Our target is a carboxypeptidase regulatory-like domain-containing protein from Undibacterium.

Here is its sequence: MKLMKLASLLPLSLSLCLSMPALAAGSNCSNKDIACVTGGIGSTEREELQQQAGQYNLWLRTAANKSGAYLADIKVIVRDDKTKAVLLTTTLDGPWLFLNLPEGRYEVETQYHDKTKRSDQIVKKITEIKKGSQRQMMMYFEASNVGELNYQPAQ

And here is the 80-residue minibinder we start from: MKYLLLIKNKKTGKFEMKLVKKLPNLKGDVFFVPQNHDVYFFEGKDFVIFALPLEDDSPESIKEAKEAAKKLKEKYKDRL

Predicted starting complex, target first:
């Protein structure tokens, strides 16, 4: 018992407590039925989200066409494909959205507002979620200003 | 001057602001944040850069861009 007091204070529970803050990667957008996280501003946050990706079965990413540059602030609406009932609405807090959807067929709508053209682009895709499956979804937009910016670090 | 840059050094965590006439090339991810500040986000190996276009080079436009850059810094300092 004398040496066990020191050993029992060292192990697991302290490490687990210290690691809890790191589990807050991204922004929680979950509702009652759908687990939801969004983020990916910066490479650190993307790495942390990728470590959680296995908890989700749909991985949505939003990017500019041609350049492939990631886009933020995309509005997302998830609907049941049969009834068209809205199941989730969120605005991305980065280029990534991870969802855990029940088995079913869904319409995923994404909306990009182009401030330069003062117009909206809407992209919709249908996905089917089966038990044990994981899906990737890329949404591409024409982003007027992205091609104007070329930055080379340390040039 | 055409842009205000808010630059984070990823090794030191320090931010700086810099007025530039044009953007140098950036290799890395590009994020466009369409609603908030007419802001371009660049991430490279060593730096994160927010580029805020200036309407003109007047003191008022530079002041507005610096205010926006401070808000971006506060919004993202713990996430980058």
């Amino acid at each position: 018992m004398k040496l066990m007091k020191l050993a029992s204070l060292l192990p697991l529970s302290l490490s687990l407590c210290l690691s809890m803050p790191a589990l807050a990667a991204g922004s929680n957008c979950s509702n009652k039925d759908i687990a939801c996280v969004t983020g990916g501003i910066g490479s650190t946050e993307r790495e942390e989200l990728q470590q959680q990706a296995g908890q989700y079965n749909l991985w949505l990413r939003t990017a500019a066409n041609k350049s492939g540059a990631y886009l933020a602030d995309i509005k997302v609406i998830v609907r049941d494909d049969k009834t068209k009932a809205v199941l989730l609405t969120t605005t991305l807090d980065g280029p990534w959205l991870f969802l855990n959807l029940p088995e079913g067929r869904y319409e995923v709508e994404t909306q990009y507002h182009d401030k330069t053209k003062r117009s909206d682009q809407i992209v919709k895709k249908i996905t089917e979620i089966k038990k044990g499956s994981q899906r990737q979804m890329m949404m591409y937009f024409e982003a007027s200003n992205v091609g104007e910016l070329n930055y080379q670090p340390a040039q | 001057m055409k842009y205000l840059l808010l630059i984070k050094n990823k090794k030191t965590g320090k931010f700086e602001m810099k007025l530039v006439k044009k953007l140098p090339n950036l290799k890395g991810d590009v994020f466009f944040v369409p609603q908030n500040h007419d802001v371009y986000f660049f991430e490279g190996k060593d730096f994160v850069i927010f580029a805020l276009p200036l309407e003109d080079d007047s003191p008022e436009s530079i002041k507005e861009a610096k205010e926006a850059a401070k808000k971006l810094k506060e919004k993202y300092k713990d996430r980058l």

All the structures and binding outcomes are computed, so experiments might tell a different story.

We begin with V33N, in a binder loop. Versus the starting sequence, our template for now, this variant is predicted to be the stronger binder. Valine only grazes the target's Ala72 and Asp73, while asparagine brushes its Asp73, His113 and Lys115. A polar amide may suit those charged neighbours better, though such light contacts are thin evidence. V33N goes into the template.

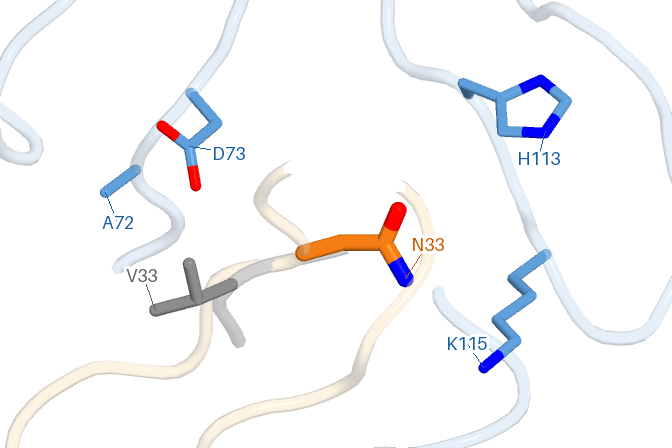
The V33N swap, with the old side chain gray, the new one orange, and target Ala72, Asp73, His113 and Lys115 blue. These views use one predicted model apiece and draw its polar contacts as dashes; the text goes by what most predictions agree on, which may be fewer bonds.

Once D38T and E64A are made together, the binder is expected to hold the target more loosely. Its loop residue Asp38 hydrogen-bonds to target Asn145, whereas Glu64, on its helix, has no steady partner on the target. Losing that bond could be the cost, but the new complex can't be modelled reliably, and the swaps aren't separated. We keep neither.

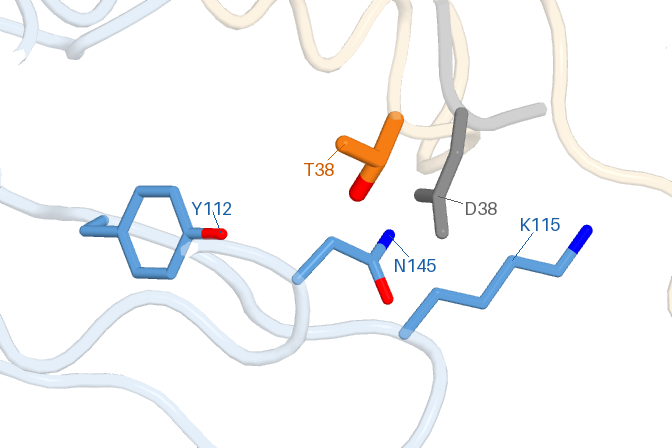
D38T, with target Tyr112, Lys115 and Asn145.

If I had to sum up the prediction for V30M with F41S, it'd be far worse. Val30, on the binder's third strand, rests against target Tyr70, Leu71 and Pro95, and Phe41, on its fourth, covers target Ile41. A small, polar serine would probably leave that greasy side chain exposed. With no trustworthy placement for this design, that remains a guess, and the template stands.

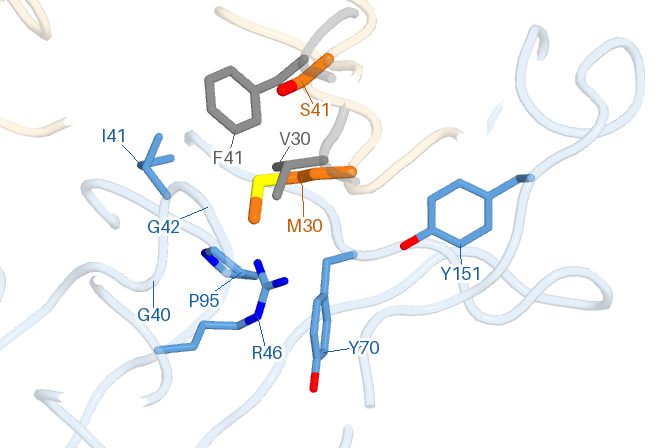
V30M and F41S, with target residues including Ile41, Tyr70 and Pro95.

Computed binding after F32I and R79Q is far worse than the template's. The binder's Phe32, on the third strand, lies against target Ala72 and Asp73. Its loop residue Arg79 forms salt bridges with target Glu45 and Asp93, and hydrogen-bonds to the latter's backbone. Giving up both a ring and a positive charge could hurt at either site, but where this variant sits is uncertain. We drop both swaps.

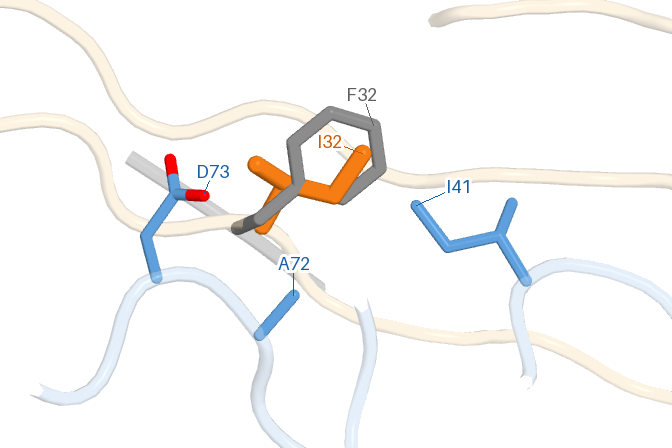
F32I, with target Ile41, Ala72 and Asp73.

We set the K27L variant against the template, and its predicted binding is about the same. In this binder loop, lysine leans on target Asn150 and Gln152, and leucine keeps only Asn150. Apparently neither the charge nor the extra reach matters much, so the template keeps its lysine.

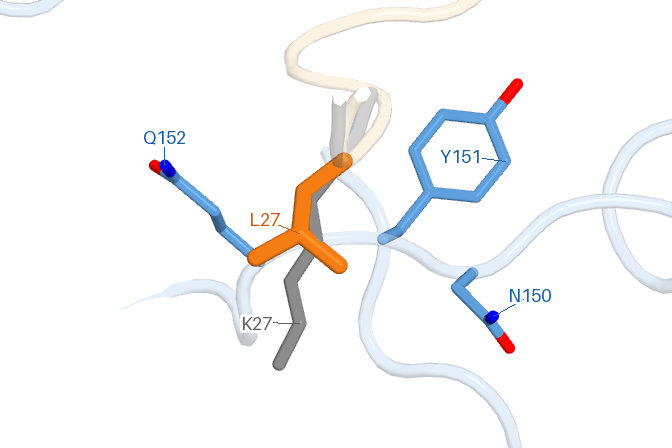
K27L, with target Asn150, Tyr151 and Gln152.

Here G28I with F31Y raises predicted binding. The binder's loop residue Gly28 makes backbone hydrogen bonds with target Asn150 and Gln152; isoleucine instead nestles against target Ala69, Leu149 and Asn150. On the third strand, either ring at position 31 keeps backbone bonds to target Tyr70 and Ala72 and touches its Leu71, Asn145 and Val146, but tyrosine trades target Tyr151 for Tyr112.

Nearby, binder Asp29 gains a backbone bond to target Tyr70, binder Phe41 reaches target Gly42, and binder Lys27 leaves target Gln152. Added hydrophobic packing and longer strand pairing may explain the gain, though we can't credit either swap alone. Both join the template.

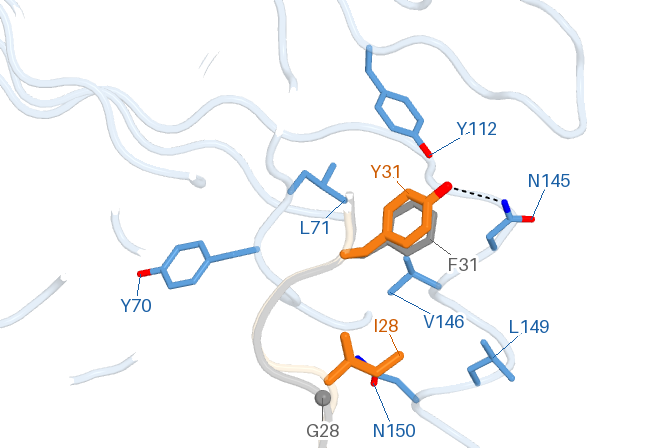
G28I and F31Y, with target residues including Tyr70, Tyr112, Leu149 and Asn150.

Versus that template, the design with V30M and E43Y is modelled as a much weaker binder. Binder Val30 touches target Ile41 and Tyr70, and methionine adds Leu71, Ala72 and Pro95 to those partners. On the fourth strand, binder Glu43 hydrogen-bonds to both backbone and side chain of target Ser43; tyrosine stays close but bonds to target Thr44 instead. Methionine may crowd its site, or the serine bonds may be missed. Extra contacts evidently guarantee nothing, and we take neither swap.

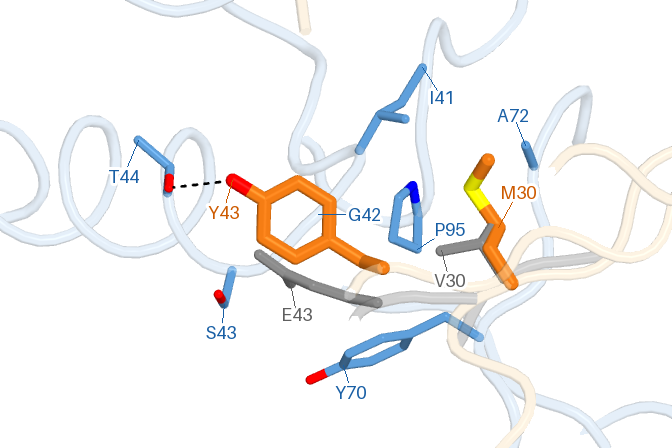
V30M and E43Y, with target residues including Ile41, Ser43, Thr44 and Tyr70.

Once Q35G is made, the binder is expected to hold the target much as before. Neither residue at this loop position steadily touches the target, which fits. Binder Arg79 does lose its bond to the backbone of target Asp93, seemingly at little cost. The template stays as it is.

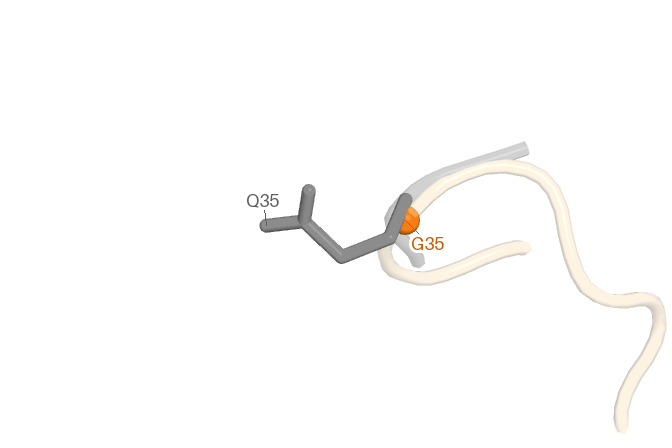
Q35G, with no target residue close enough to be drawn.

If I had to sum up Y31W, the predicted verdict would be much worse. Tryptophan preserves the backbone bonds to target Tyr70 and Ala72 and still meets Leu71. But it leaves the target's Tyr112, Asn145 and Val146 for Ala143 and Ser144, and binder Asp38 loses its bond to target Asn145. I infer that the double ring is too bulky for this slot, and that new contacts elsewhere, with target Lys115 and Val146, don't compensate. We set it aside.

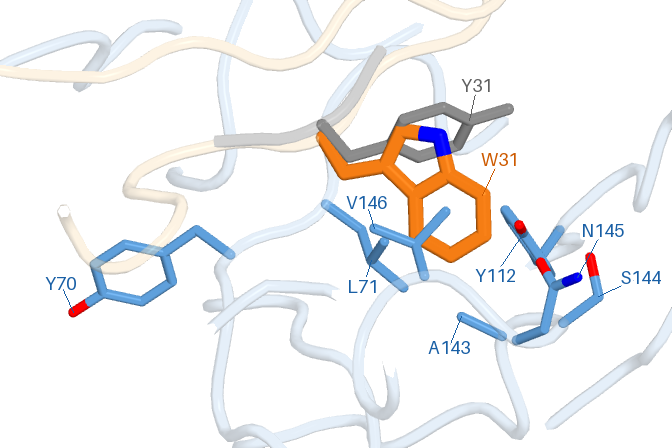
Y31W, with target residues including Leu71, Tyr112, Ala143, Ser144 and Asn145.

Modelled binding after E43T is worse than the template's. Glutamate lies across target Gly42 and Ser43 and hydrogen-bonds to the serine, which threonine scarcely reaches. That serine sits at the start of a helix, where exposed backbone amides typically welcome a carboxylate, so both length and charge probably count. Glutamate stays.

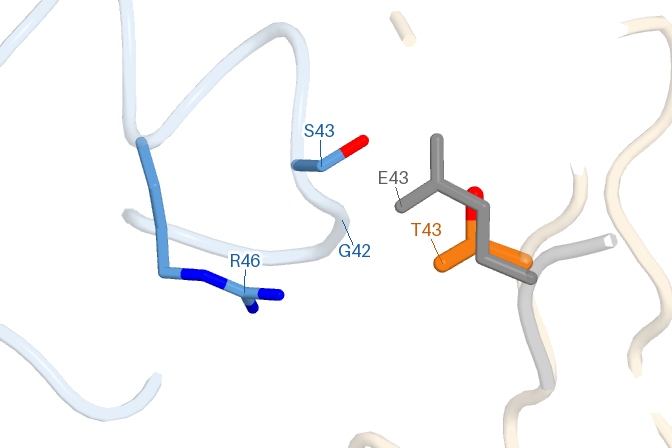
E43T, with target Gly42, Ser43 and Arg46.

We set D29N against the template, and its computed binding is inferior. This third-strand position keeps its backbone bond to target Tyr70 but loses its salt bridge to target Arg46. Since asparagine is nearly the shape of aspartate, charge is the likely explanation. Other contacts shift too: for instance, binder Asp38 releases target Asn145, while binder Tyr76 gains a bond to target Asp93. We keep the aspartate.

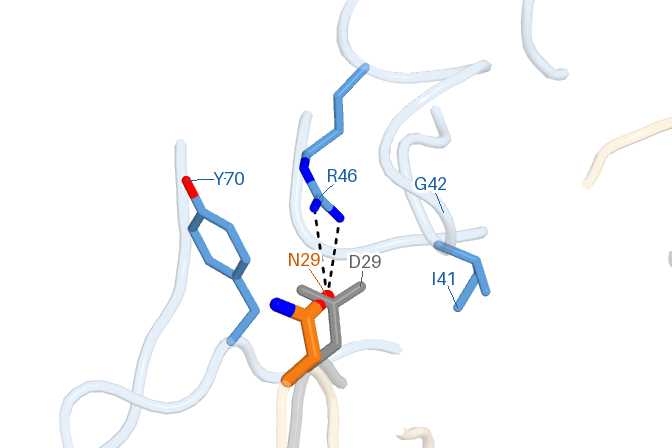
D29N, with target Ile41, Gly42, Arg46 and Tyr70.

Here D29Q with K75E sharply lowers predicted binding. Glutamine retains the backbone bond to target Tyr70, but offers target Arg46 only a hydrogen bond in place of a salt bridge. On the binder's helix, Lys75 pairs with target Asp93, and glutamate puts like charges side by side. Both changes plausibly hurt, despite a new bridge from binder Glu43 to target Arg46. Neither is carried forward.

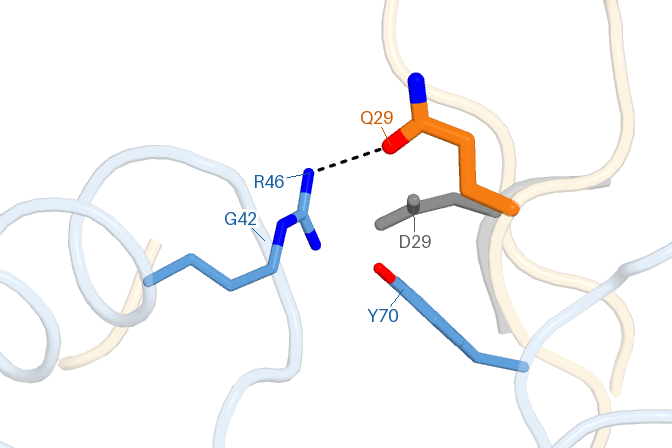
D29Q, with target Gly42, Arg46 and Tyr70.

Versus the template, the F41W variant is predicted to be far weaker. Both rings sit against target Ile41 and Gly42, so the direct contacts don't tell us why. However, binder Glu43 loses its packing against target Ser43, and binder Leu80 comes away from target Ile41. Perhaps the larger ring pushes its neighbours out of place. Phenylalanine stays.

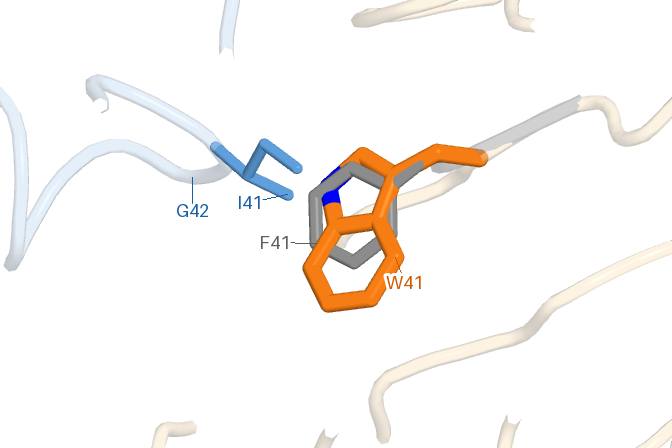
F41W, with target Ile41 and Gly42.

Once L4V and Y31F are made, the binder is expected to hold the target more tightly. Position 4, on its first strand, has no lasting target contact before or after. Back at position 31, phenylalanine keeps tyrosine's backbone bonds and packing partners, except for target Tyr112. The hydroxyl seems dispensable, and valine might help the binder's own fold, but the contacts don't explain the gain. Both swaps enter the template.

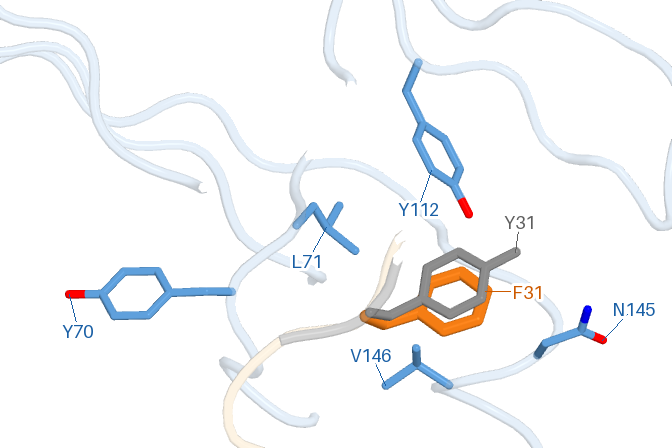
Y31F, with target Tyr70, Leu71, Tyr112, Asn145 and Val146.

If I had to sum up the computed effect of Y40M, it'd be far worse. Tyr40, on the binder's fourth strand, presses against target Asn145 and Leu149 and hydrogen-bonds to the asparagine's backbone. Methionine holds on to none of this. The site seems to need a rigid ring with a hydrogen-bonding tip, so we keep tyrosine.

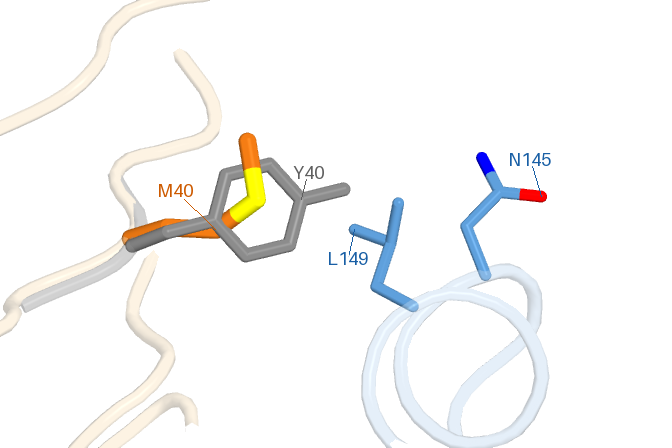
Y40M, with target Asn145 and Leu149.

Predicted binding after P24I is far worse than the template's. Neither residue in this binder loop makes steady contact with the target, so the interface offers no explanation. Proline restricts the backbone and may hold the loop in a useful shape. We leave it in place.

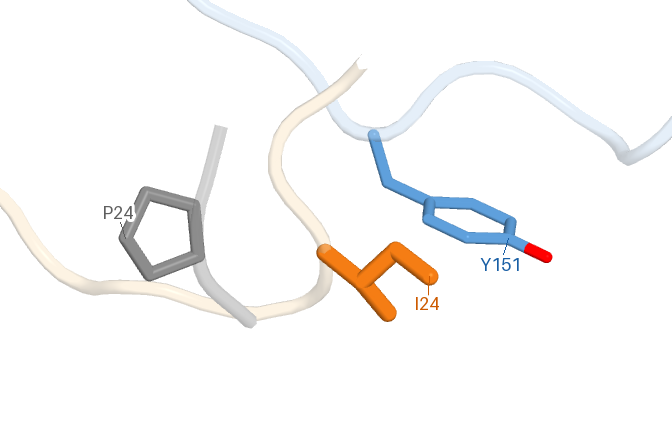
P24I, with the old binder laid onto the new pose and target Tyr151 drawn.

We set R79N against the template, and its modelled binding comes out inferior. Arginine bridges to the target's Glu45 and Asp93, while the short, neutral asparagine finds no stable partner. This time position 79 changes alone, which supports the idea that the acidic pair favors a long, positive side chain. Arginine stays.

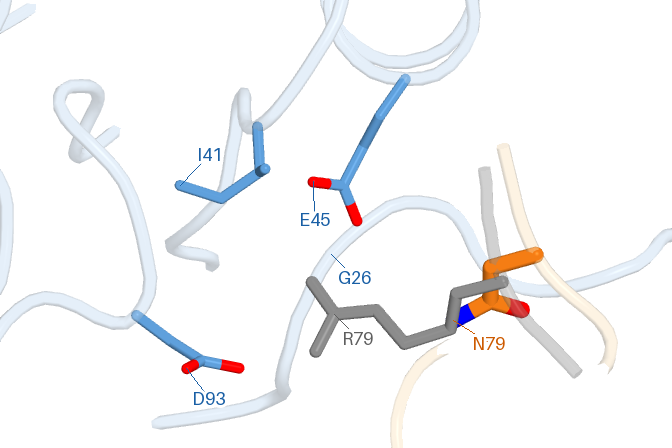
R79N, with target Gly26, Ile41, Glu45 and Asp93.

Here P34H with R79Y lowers predicted binding. The binder's loop residue Pro34 lightly touches target Asp73, and histidine loses even that. Tyrosine at binder position 79 only skims target Ala24 and Glu45, and among other shifts, binder Leu80 leaves target Ile41. The missing salt bridges would fit what we saw with R79N, although histidine may contribute. We keep neither swap.

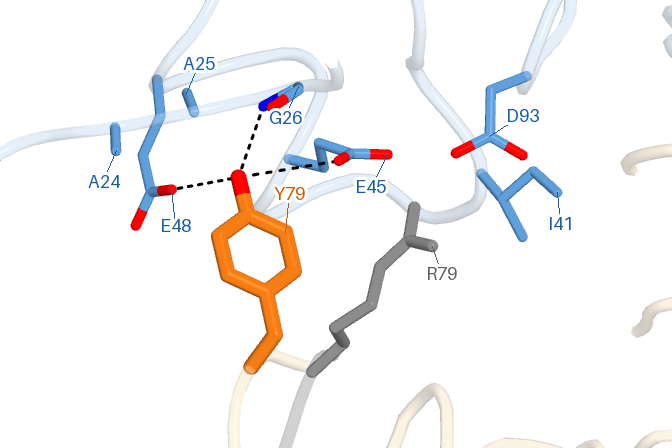
R79Y, with target residues including Ala24, Glu45 and Asp93.

So the best design carries L4V, G28I and V33N, with position 31 back at its original phenylalanine. It is predicted to bind far better than the start, and its interface is modelled with confidence.

Here is its sequence: MKYVLLIKNKKTGKFEMKLVKKLPNLKIDVFFNPQNHDVYFFEGKDFVIFALPLEDDSPESIKEAKEAAKKLKEKYKDRL

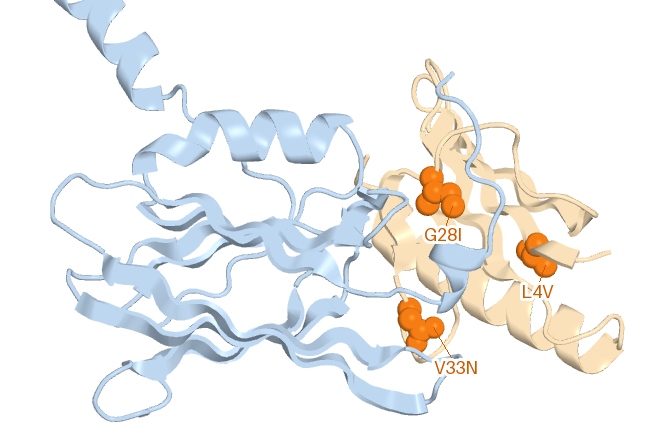
The whole final complex, with the target pale blue, the binder pale orange, and the side chains from L4V, G28I and V33N as orange spheres.

What, then, does this target want? The predictions favor a binder strand that pairs with the backbone of target Tyr70 and Ala72, through binder Asp29 and Phe31. Around it they favor well-fitted hydrophobic side chains: binder Val30, Phe41, Tyr76 and Leu80 gather on target Ile41, and binder Leu23, Ile28 and Tyr40 on target Leu149.

They also favor matched charges, with an acid at binder position 29 for target Arg46, and bases at binder positions 75 and 79 for the patch formed by target Asp93 and Glu45. Among the polar contacts, they prefer glutamate at binder position 43 for target Ser43, tyrosine at 40 and probably aspartate at 38 for target Asn145, and asparagine at 33 beside target Asp73 and Lys115.

And they advise against enlarging the binder's rings at 31 or 41 to tryptophan, neutralizing or reversing those charges, shortening its Glu43, or giving up the ring of its Tyr40. Even binder Pro24, with no steady hold on the target, is predicted to be worth keeping.